Scientist: The target is a transcriptional regulator of the AlpA family, from Desulfuromonadales.
Target sequence: MKTQTRDNKNTETPATAEPFVSVKIAAEFLGIPENTCYKLALSRKVPSYKAGKLRRFKLSELAAWMESNRVAAGE
Starting nanobody, the first working design: EVQLVESGGGLVQAGESLRLSCAASGSTSSILEWGWYRQPPGKQREGVAAILNSGRIFYAESVKGRFAISKANAKNTVYLQMNSLRPEDTAVYYCKVLTADSSYWGQGTQVTVSS

Here is the predicted structure of the unmutated complex.
Amino acid sequence: MKTQTRDNKNTETPATAEPFVSVKIAAEFLGIPENTCYKLALSRKVPSYKAGKLRRFKLSELAAWMESNRVAAGE
Amino acid sequence: EVQLVESGGGLVQAGESLRLSCAASGSTSSILEWGWYRQPPGKQREGVAAILNSGRIFYAESVKGRFAISKANAKNTVYLQMNSLRPEDTAVYYCKVLTADSSYWGQGTQVTVSS
């Protein structure tokens, strides 16, 4: 059974650049340990940005990434 | 810094409704995501619902169709409308917000659903 709670065209907010978040906040958003989030970014399995030695993230891109990895509820 | 105050918890019977509120103060313009979490007795804390600044909303599967998150931007307040409550919804409910580099939690509000 497929569960989808929103159509994808209604949420665009133009004009203001979305802030970048730290790996700590990205991990909290995704519900995973911080070191796991960092490893996913290093292996290019989750979208990220390099800012020198730091990794930064955009919450909108993390949300879209989660949706693309969705496994529909079987029961 | 952001401070969060939850309210609206209590004791209700199964099938009834409650509305939780979470009011934010401080650096509220920095908030990127509002979320509701709960910790049932003897279990790990789990996500319930979240709303991003874009308006995108997420729900845990167990509450979809019964709970609704909403945000009153002018009041820096997020709500959780909880309908058709069940005993398994019994938990301490927490508000959490994310900023770019920090997260902040409320102290929690108890919701108890008896049969």
Every structure and every change in binding discussed here is a model's prediction, not an observation. Residues are numbered sequentially along each chain. The first candidate combines S54V/I57F in CDR2 with D101G in CDR3. Is it likely to make the binder stickier toward the target?

Colleague: No, it is predicted to be much less sticky, so the working design stays. Binder D101 forms a salt bridge with target R56, while S54 and I57 have no steady contact. The model finds no dependable placement for the variant. Glycine has no charge to offer R56, which may contribute, but the three swaps can't be separated.

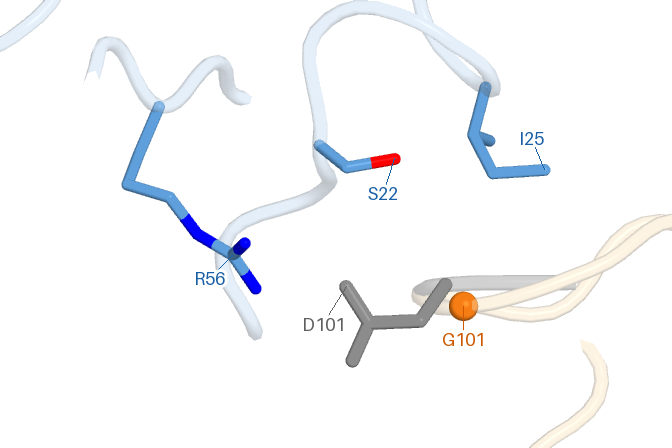
Close-up of D101G, with the variant laid onto the earlier design's pose: old side chain gray, new one orange, and target residues S22, I25 and R56 blue. These views use one predicted model apiece and draw its polar contacts as dashes; only those that persist from model to model count as bonds in the text.

Scientist: Next is L32H/I57L/D101N, with L32 in CDR1. Does this candidate retain less affinity for the target than the working design?

Colleague: Yes, it is predicted to retain far less, and nothing carries forward. L32 packs against target P19 and L59, and D101 pairs with target R56. Neither contact can be traced reliably in the variant. Asparagine is polar but uncharged, so losing the acid is a plausible factor, as is putting polar histidine where leucine met nonpolar residues.

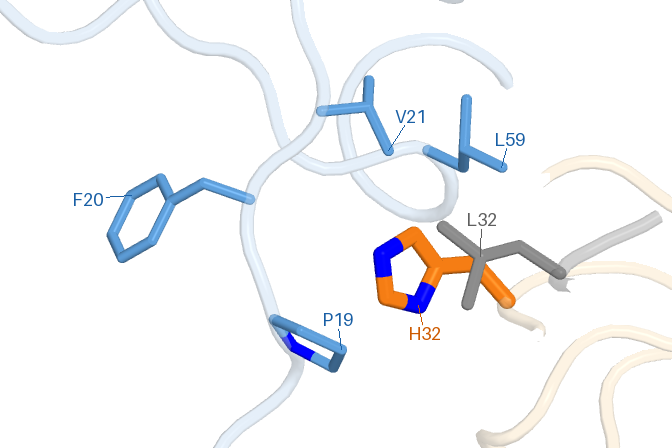
Close-up of L32H with target residues P19, F20, V21 and L59.

Scientist: Now three tyrosines: L52Y/S54Y in CDR2 and D101Y in CDR3. In terms of binding, is that an improvement or a regression?

Colleague: A regression, by the prediction, though a less severe one than a collapse. The working design stays. L52 packs on target F29, S54 does little, and D101 holds its salt bridge with target R56. The variant's own contacts are too uncertain to read. Tyrosine is bulky and carries no negative charge, so it probably can't replace the aspartate's pairing.

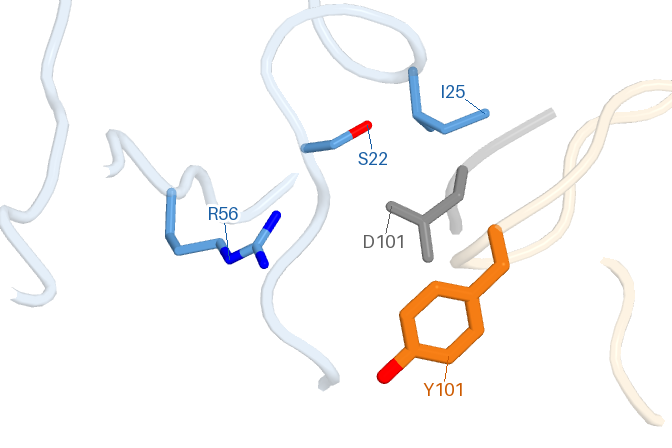
Close-up of D101Y with target residues S22, I25 and R56.

Scientist: Take L32I/D101F/S103N, one swap in CDR1 and two in CDR3. Up, down, or flat: binding after these?

Colleague: Down, and steeply, in the model; the working design is unchanged. Before the swaps, L32 packs on target P19 and L59, D101 pairs with target R56, and S103 hydrogen-bonds to target E28. No trustworthy arrangement replaces them. Phenylalanine again removes the negative charge facing R56, a likely but unisolated cause.

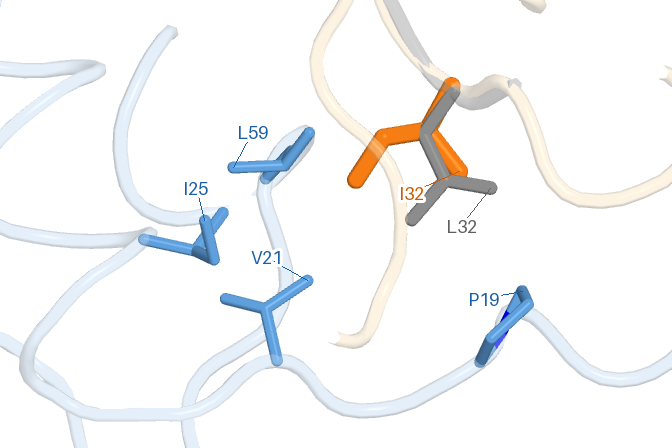
Close-up of L32I, with the variant laid onto the earlier design's pose, and target residues P19, V21, I25 and L59.

Scientist: Here D101 stays, and the candidate is L32F/G55L/S102F, one swap in each CDR. How does it compare with the working design?

Colleague: It probably underperforms by a wide margin, so it is dropped. L32 has its packing on target P19 and L59, G55 has no steady contact, and S102 only grazes K24 and I25. The variant's placement is unreliable. All three new side chains are larger, so crowding is a reasonable guess, though which one matters is unknown.

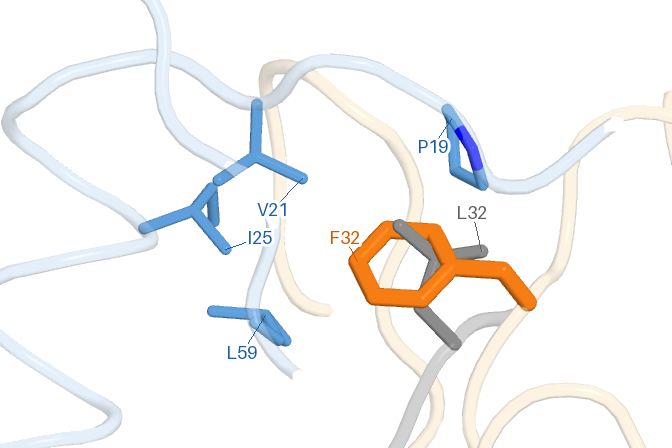
Close-up of L32F with target residues P19, V21, I25 and L59.

Scientist: Consider L32A/L52I/D101E, again touching all three CDRs. Is this one likely to make the binder stickier?

Colleague: Yes, it is predicted to be stickier, and all three swaps enter the working design. A32 keeps packing on target L59 but gives up P19. I52 holds F29 and adds L59 and S60. E101 keeps the salt bridge with target R56, as expected from its conserved negative charge. The whole pose also shifts, bringing binder N53 against E18 and P19, so no single swap can claim the gain.

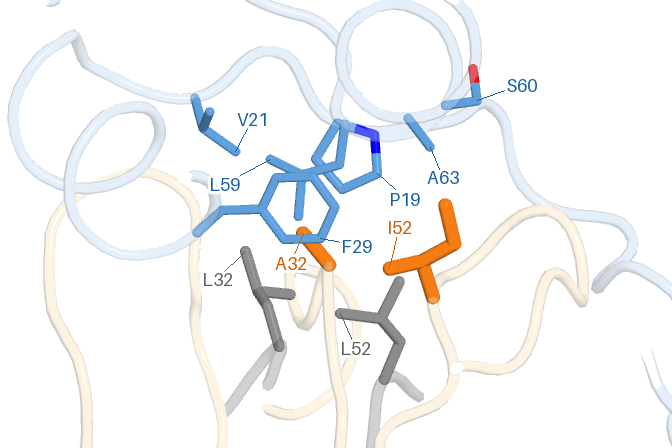
Close-up of L52I and L32A with target residues P19, V21, F29, L59, S60 and A63.

Scientist: From that design, try S54N/R56K in CDR2 with L98R in CDR3. Does the variant retain less affinity than the working design?

Colleague: Yes, it is predicted to retain less, and the working design stands. There are modelled gains: N54 packs on target S60, and R98 adds a salt bridge with E28 while still touching I25, E28 and F29. But binder R56 had packed on A63 and paired with E67, whereas K56 only skims T3. That lost pairing may outweigh the gains, though the swaps came together.

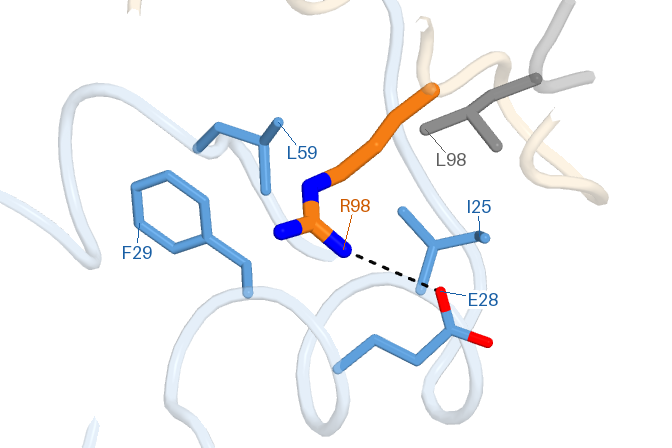
Close-up of L98R with target residues I25, E28, F29 and L59.

Scientist: Two CDR3 swaps now, K96S/L98I. Improvement or regression?

Colleague: A regression, and a large one by prediction; neither swap is kept. K96 makes a salt bridge with target E28, and L98 packs on I25, E28 and F29. The variant gives no pose worth interpreting. Serine can't supply the positive charge that answers E28, which probably hurts, but the effect of L98I isn't separable.

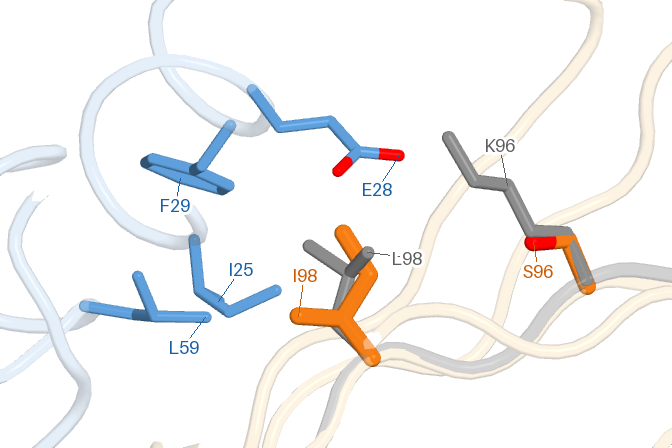
Close-up of L98I and K96S, with the variant laid onto the earlier design's pose, and target residues I25, E28, F29 and L59.

Scientist: What about R56T in CDR2 with L98G/T99V in CDR3: up, down, or flat?

Colleague: Down, by a lot, in the predictions, so the working design holds. Binder R56 pairs with target E67 and packs on A63, L98 covers I25, E28 and F29, and T99 lies only near V21 and I25. The replacements have no settled contacts. The candidate loses both a positive charge and a large nonpolar side chain, either of which could be costly.

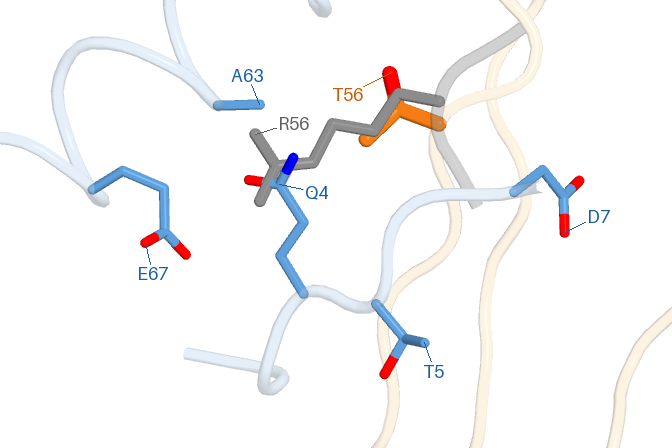
Close-up of R56T with target residues Q4, T5, D7, A63 and E67.

Scientist: Evaluate R56N/K96R/S102G against the working design.

Colleague: It probably underperforms badly, and is set aside. R56 and K96 pair with target E67 and E28 respectively; S102 is marginal, near I25. None of this is recovered with confidence. Asparagine drops the charge facing E67, a likely weakness. K96R keeps its charge, so the contacts don't show whether it contributes.

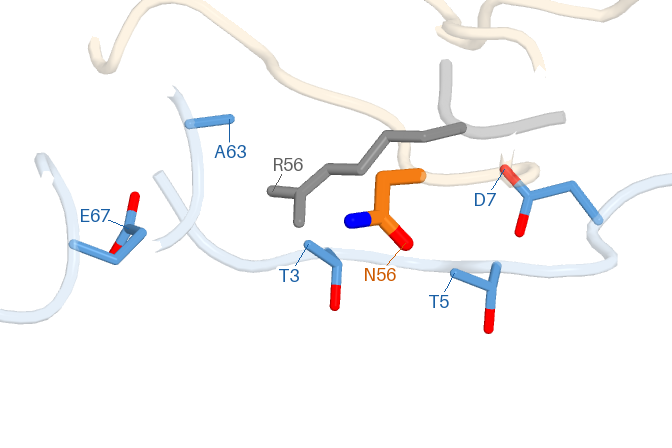
Close-up of R56N with target residues T3, T5, D7, A63 and E67.

Scientist: Now I52L in CDR2, restoring the original leucine, with A100T in CDR3. Likely stickier?

Colleague: Yes, likely stickier in the model, and both swaps join the working design. L52 keeps target F29 and L59 but loses S60. T100 preserves the backbone hydrogen bonds to S22 and newly packs on F20, perhaps because threonine is larger than alanine. N53 gives up E18 in the process, and the two swaps' shares remain unknown.

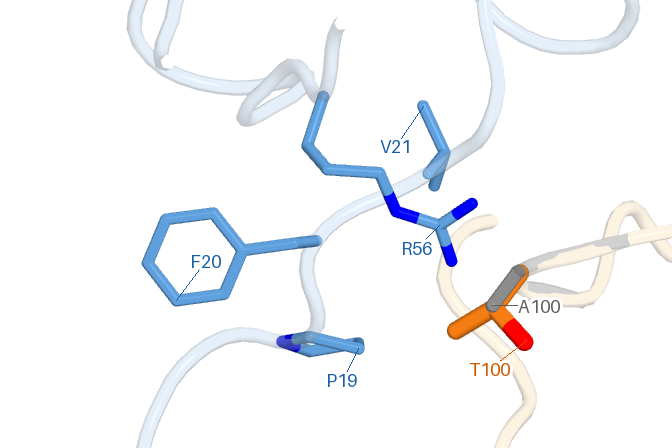
Close-up of A100T with target residues P19, F20, V21 and R56.

Scientist: Staying in CDR3, the candidate is L98W/T100I. Does it retain less affinity?

Colleague: Yes, far less, according to the prediction; L98 and T100 remain. L98 packs on target I25, E28 and F29, while T100 packs on F20 and bonds to S22 through its backbone. The variant's pose can't be trusted. Tryptophan is much bulkier than leucine and may not fit, but T100I could equally be at fault.

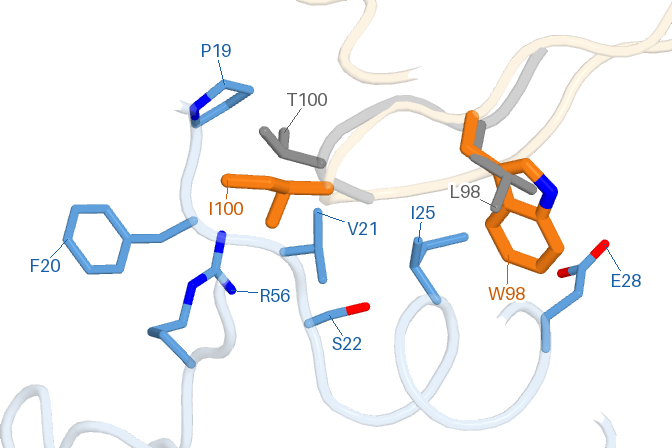
Close-up of T100I and L98W, with the variant laid onto the earlier design's pose, and target residues P19, F20, V21, S22, I25, E28 and R56.

Scientist: Next, E33I/L52V/T100E, one swap per CDR. An improvement or a regression?

Colleague: A regression, predicted to be large, so nothing changes. E33 packs on target F29, L52 on F29 and L59, and T100 on F20. Their replacements show no reliable contacts. T100E puts a charge beside a nonpolar aromatic, which may be unfavorable, but this candidate can't isolate it.

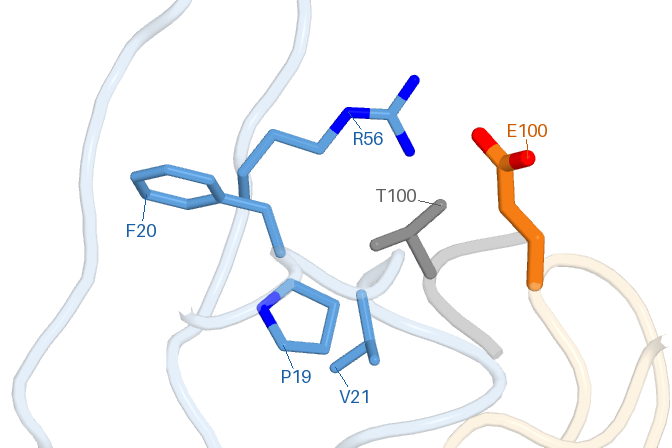
Close-up of T100E with target residues P19, F20, V21 and R56.

Scientist: Three gentler CDR3 swaps: T99S/T100S/S102H. Up, down, or flat?

Colleague: Flat, as far as the model can tell, so the working design is kept. S99 and H102 stay as peripheral as their predecessors. S100 loses the packing on target F20, but its side chain hydrogen-bonds to F20's backbone, and one backbone link with S22 persists. Binder R56 also regains packing on A63. Serine and threonine share a small, polar character, which fits the similar result.

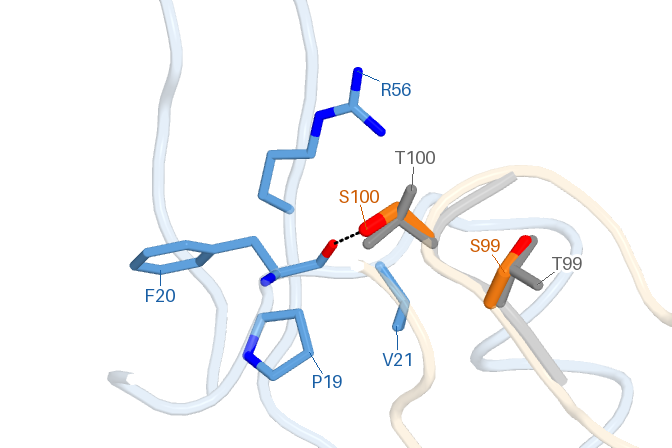
Close-up of T100S and T99S with target residues P19, F20 and V21, and R56.

Scientist: How does E33M/N53V/S103I, again spread over the three CDRs, compare with the working design?

Colleague: It probably outperforms it, and all three swaps are carried forward. M33 still packs on target F29, V53 moves from P19 to E18, and I103 trades a hydrogen bond with E28 for packing on it. L52 also regains S60, and K96 adds packing on E28. Uncharged methionine may suit F29 better than glutamate did, but the gain belongs to the set.

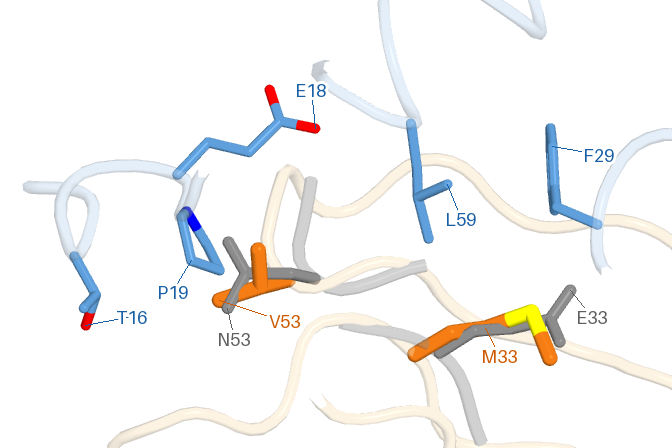
Close-up of N53V and E33M with target residues T16, E18, P19, F29 and L59.

Scientist: And I31R in CDR1 with T99I in CDR3: likely stickier?

Colleague: No, likely much less sticky by prediction, and the working design stays. I31 only brushes target P19, and T99 lies at the margin of V21 and I25, so the lost contacts hardly explain so large a drop. Arginine brings charge and bulk near a nonpolar proline, a possible but unproven cause.

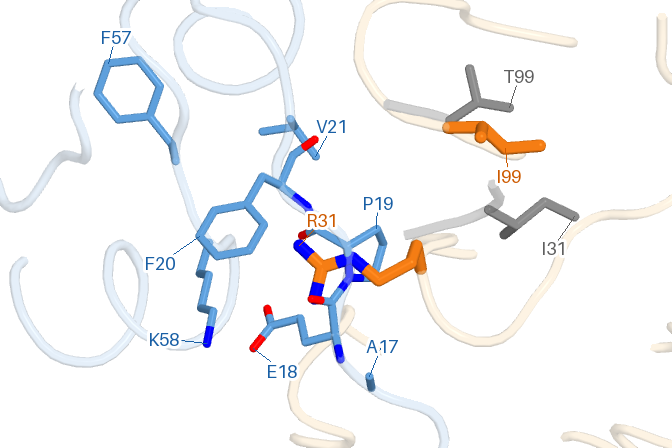
Close-up of I31R and T99I, with the variant laid onto the earlier design's pose, and target residues A17, E18, P19, F20, V21, F57 and K58.

Scientist: So where does the working design end up?

Colleague: The best design carries L32A/E33M/N53V/A100T/D101E/S103I relative to the start, and is predicted to bind far better. Confidence in its modelled interface is moderate.
Final sequence: EVQLVESGGGLVQAGESLRLSCAASGSTSSIAMWGWYRQPPGKQREGVAAILVSGRIFYAESVKGRFAISKANAKNTVYLQMNSLRPEDTAVYYCKVLTTESIYWGQGTQVTVSS

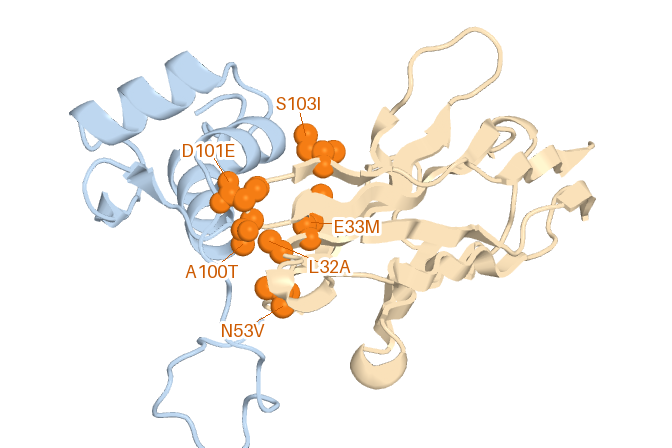
The whole final complex, with the target pale blue, the binder pale orange, and side chains that differ from the start shown as orange spheres.

Scientist: What does this target want from a binder?

Colleague: The predictions favor matched charges around a nonpolar core. Position 101 wants an acid for target R56: D and E both keep that pairing, while every candidate with G, N, Y or F there falls behind. Arginine at 56 answers E67, and no candidate replacing it gains. Lysine at 96 answers E28; its replacements appear only in losing sets, so even arginine is unproven there.

For the core, leucine at 98 covers I25, E28 and F29, and none of I, G, W or R comes out ahead. Position 52 accepts leucine or isoleucine against F29 and L59. Alanine at 32 and methionine at 33 belong to winning sets, as do valine at 53 and isoleucine at 103, though none is proven alone. At 99 and 100, small polar T or S holds up.

What to avoid is stripping the charges at 56, 96 or 101, and, more tentatively, adding bulk at 32 or 98, or placing isoleucine or glutamate at 100. Most of these swaps were combined, so each is a lead to test singly, not a rule.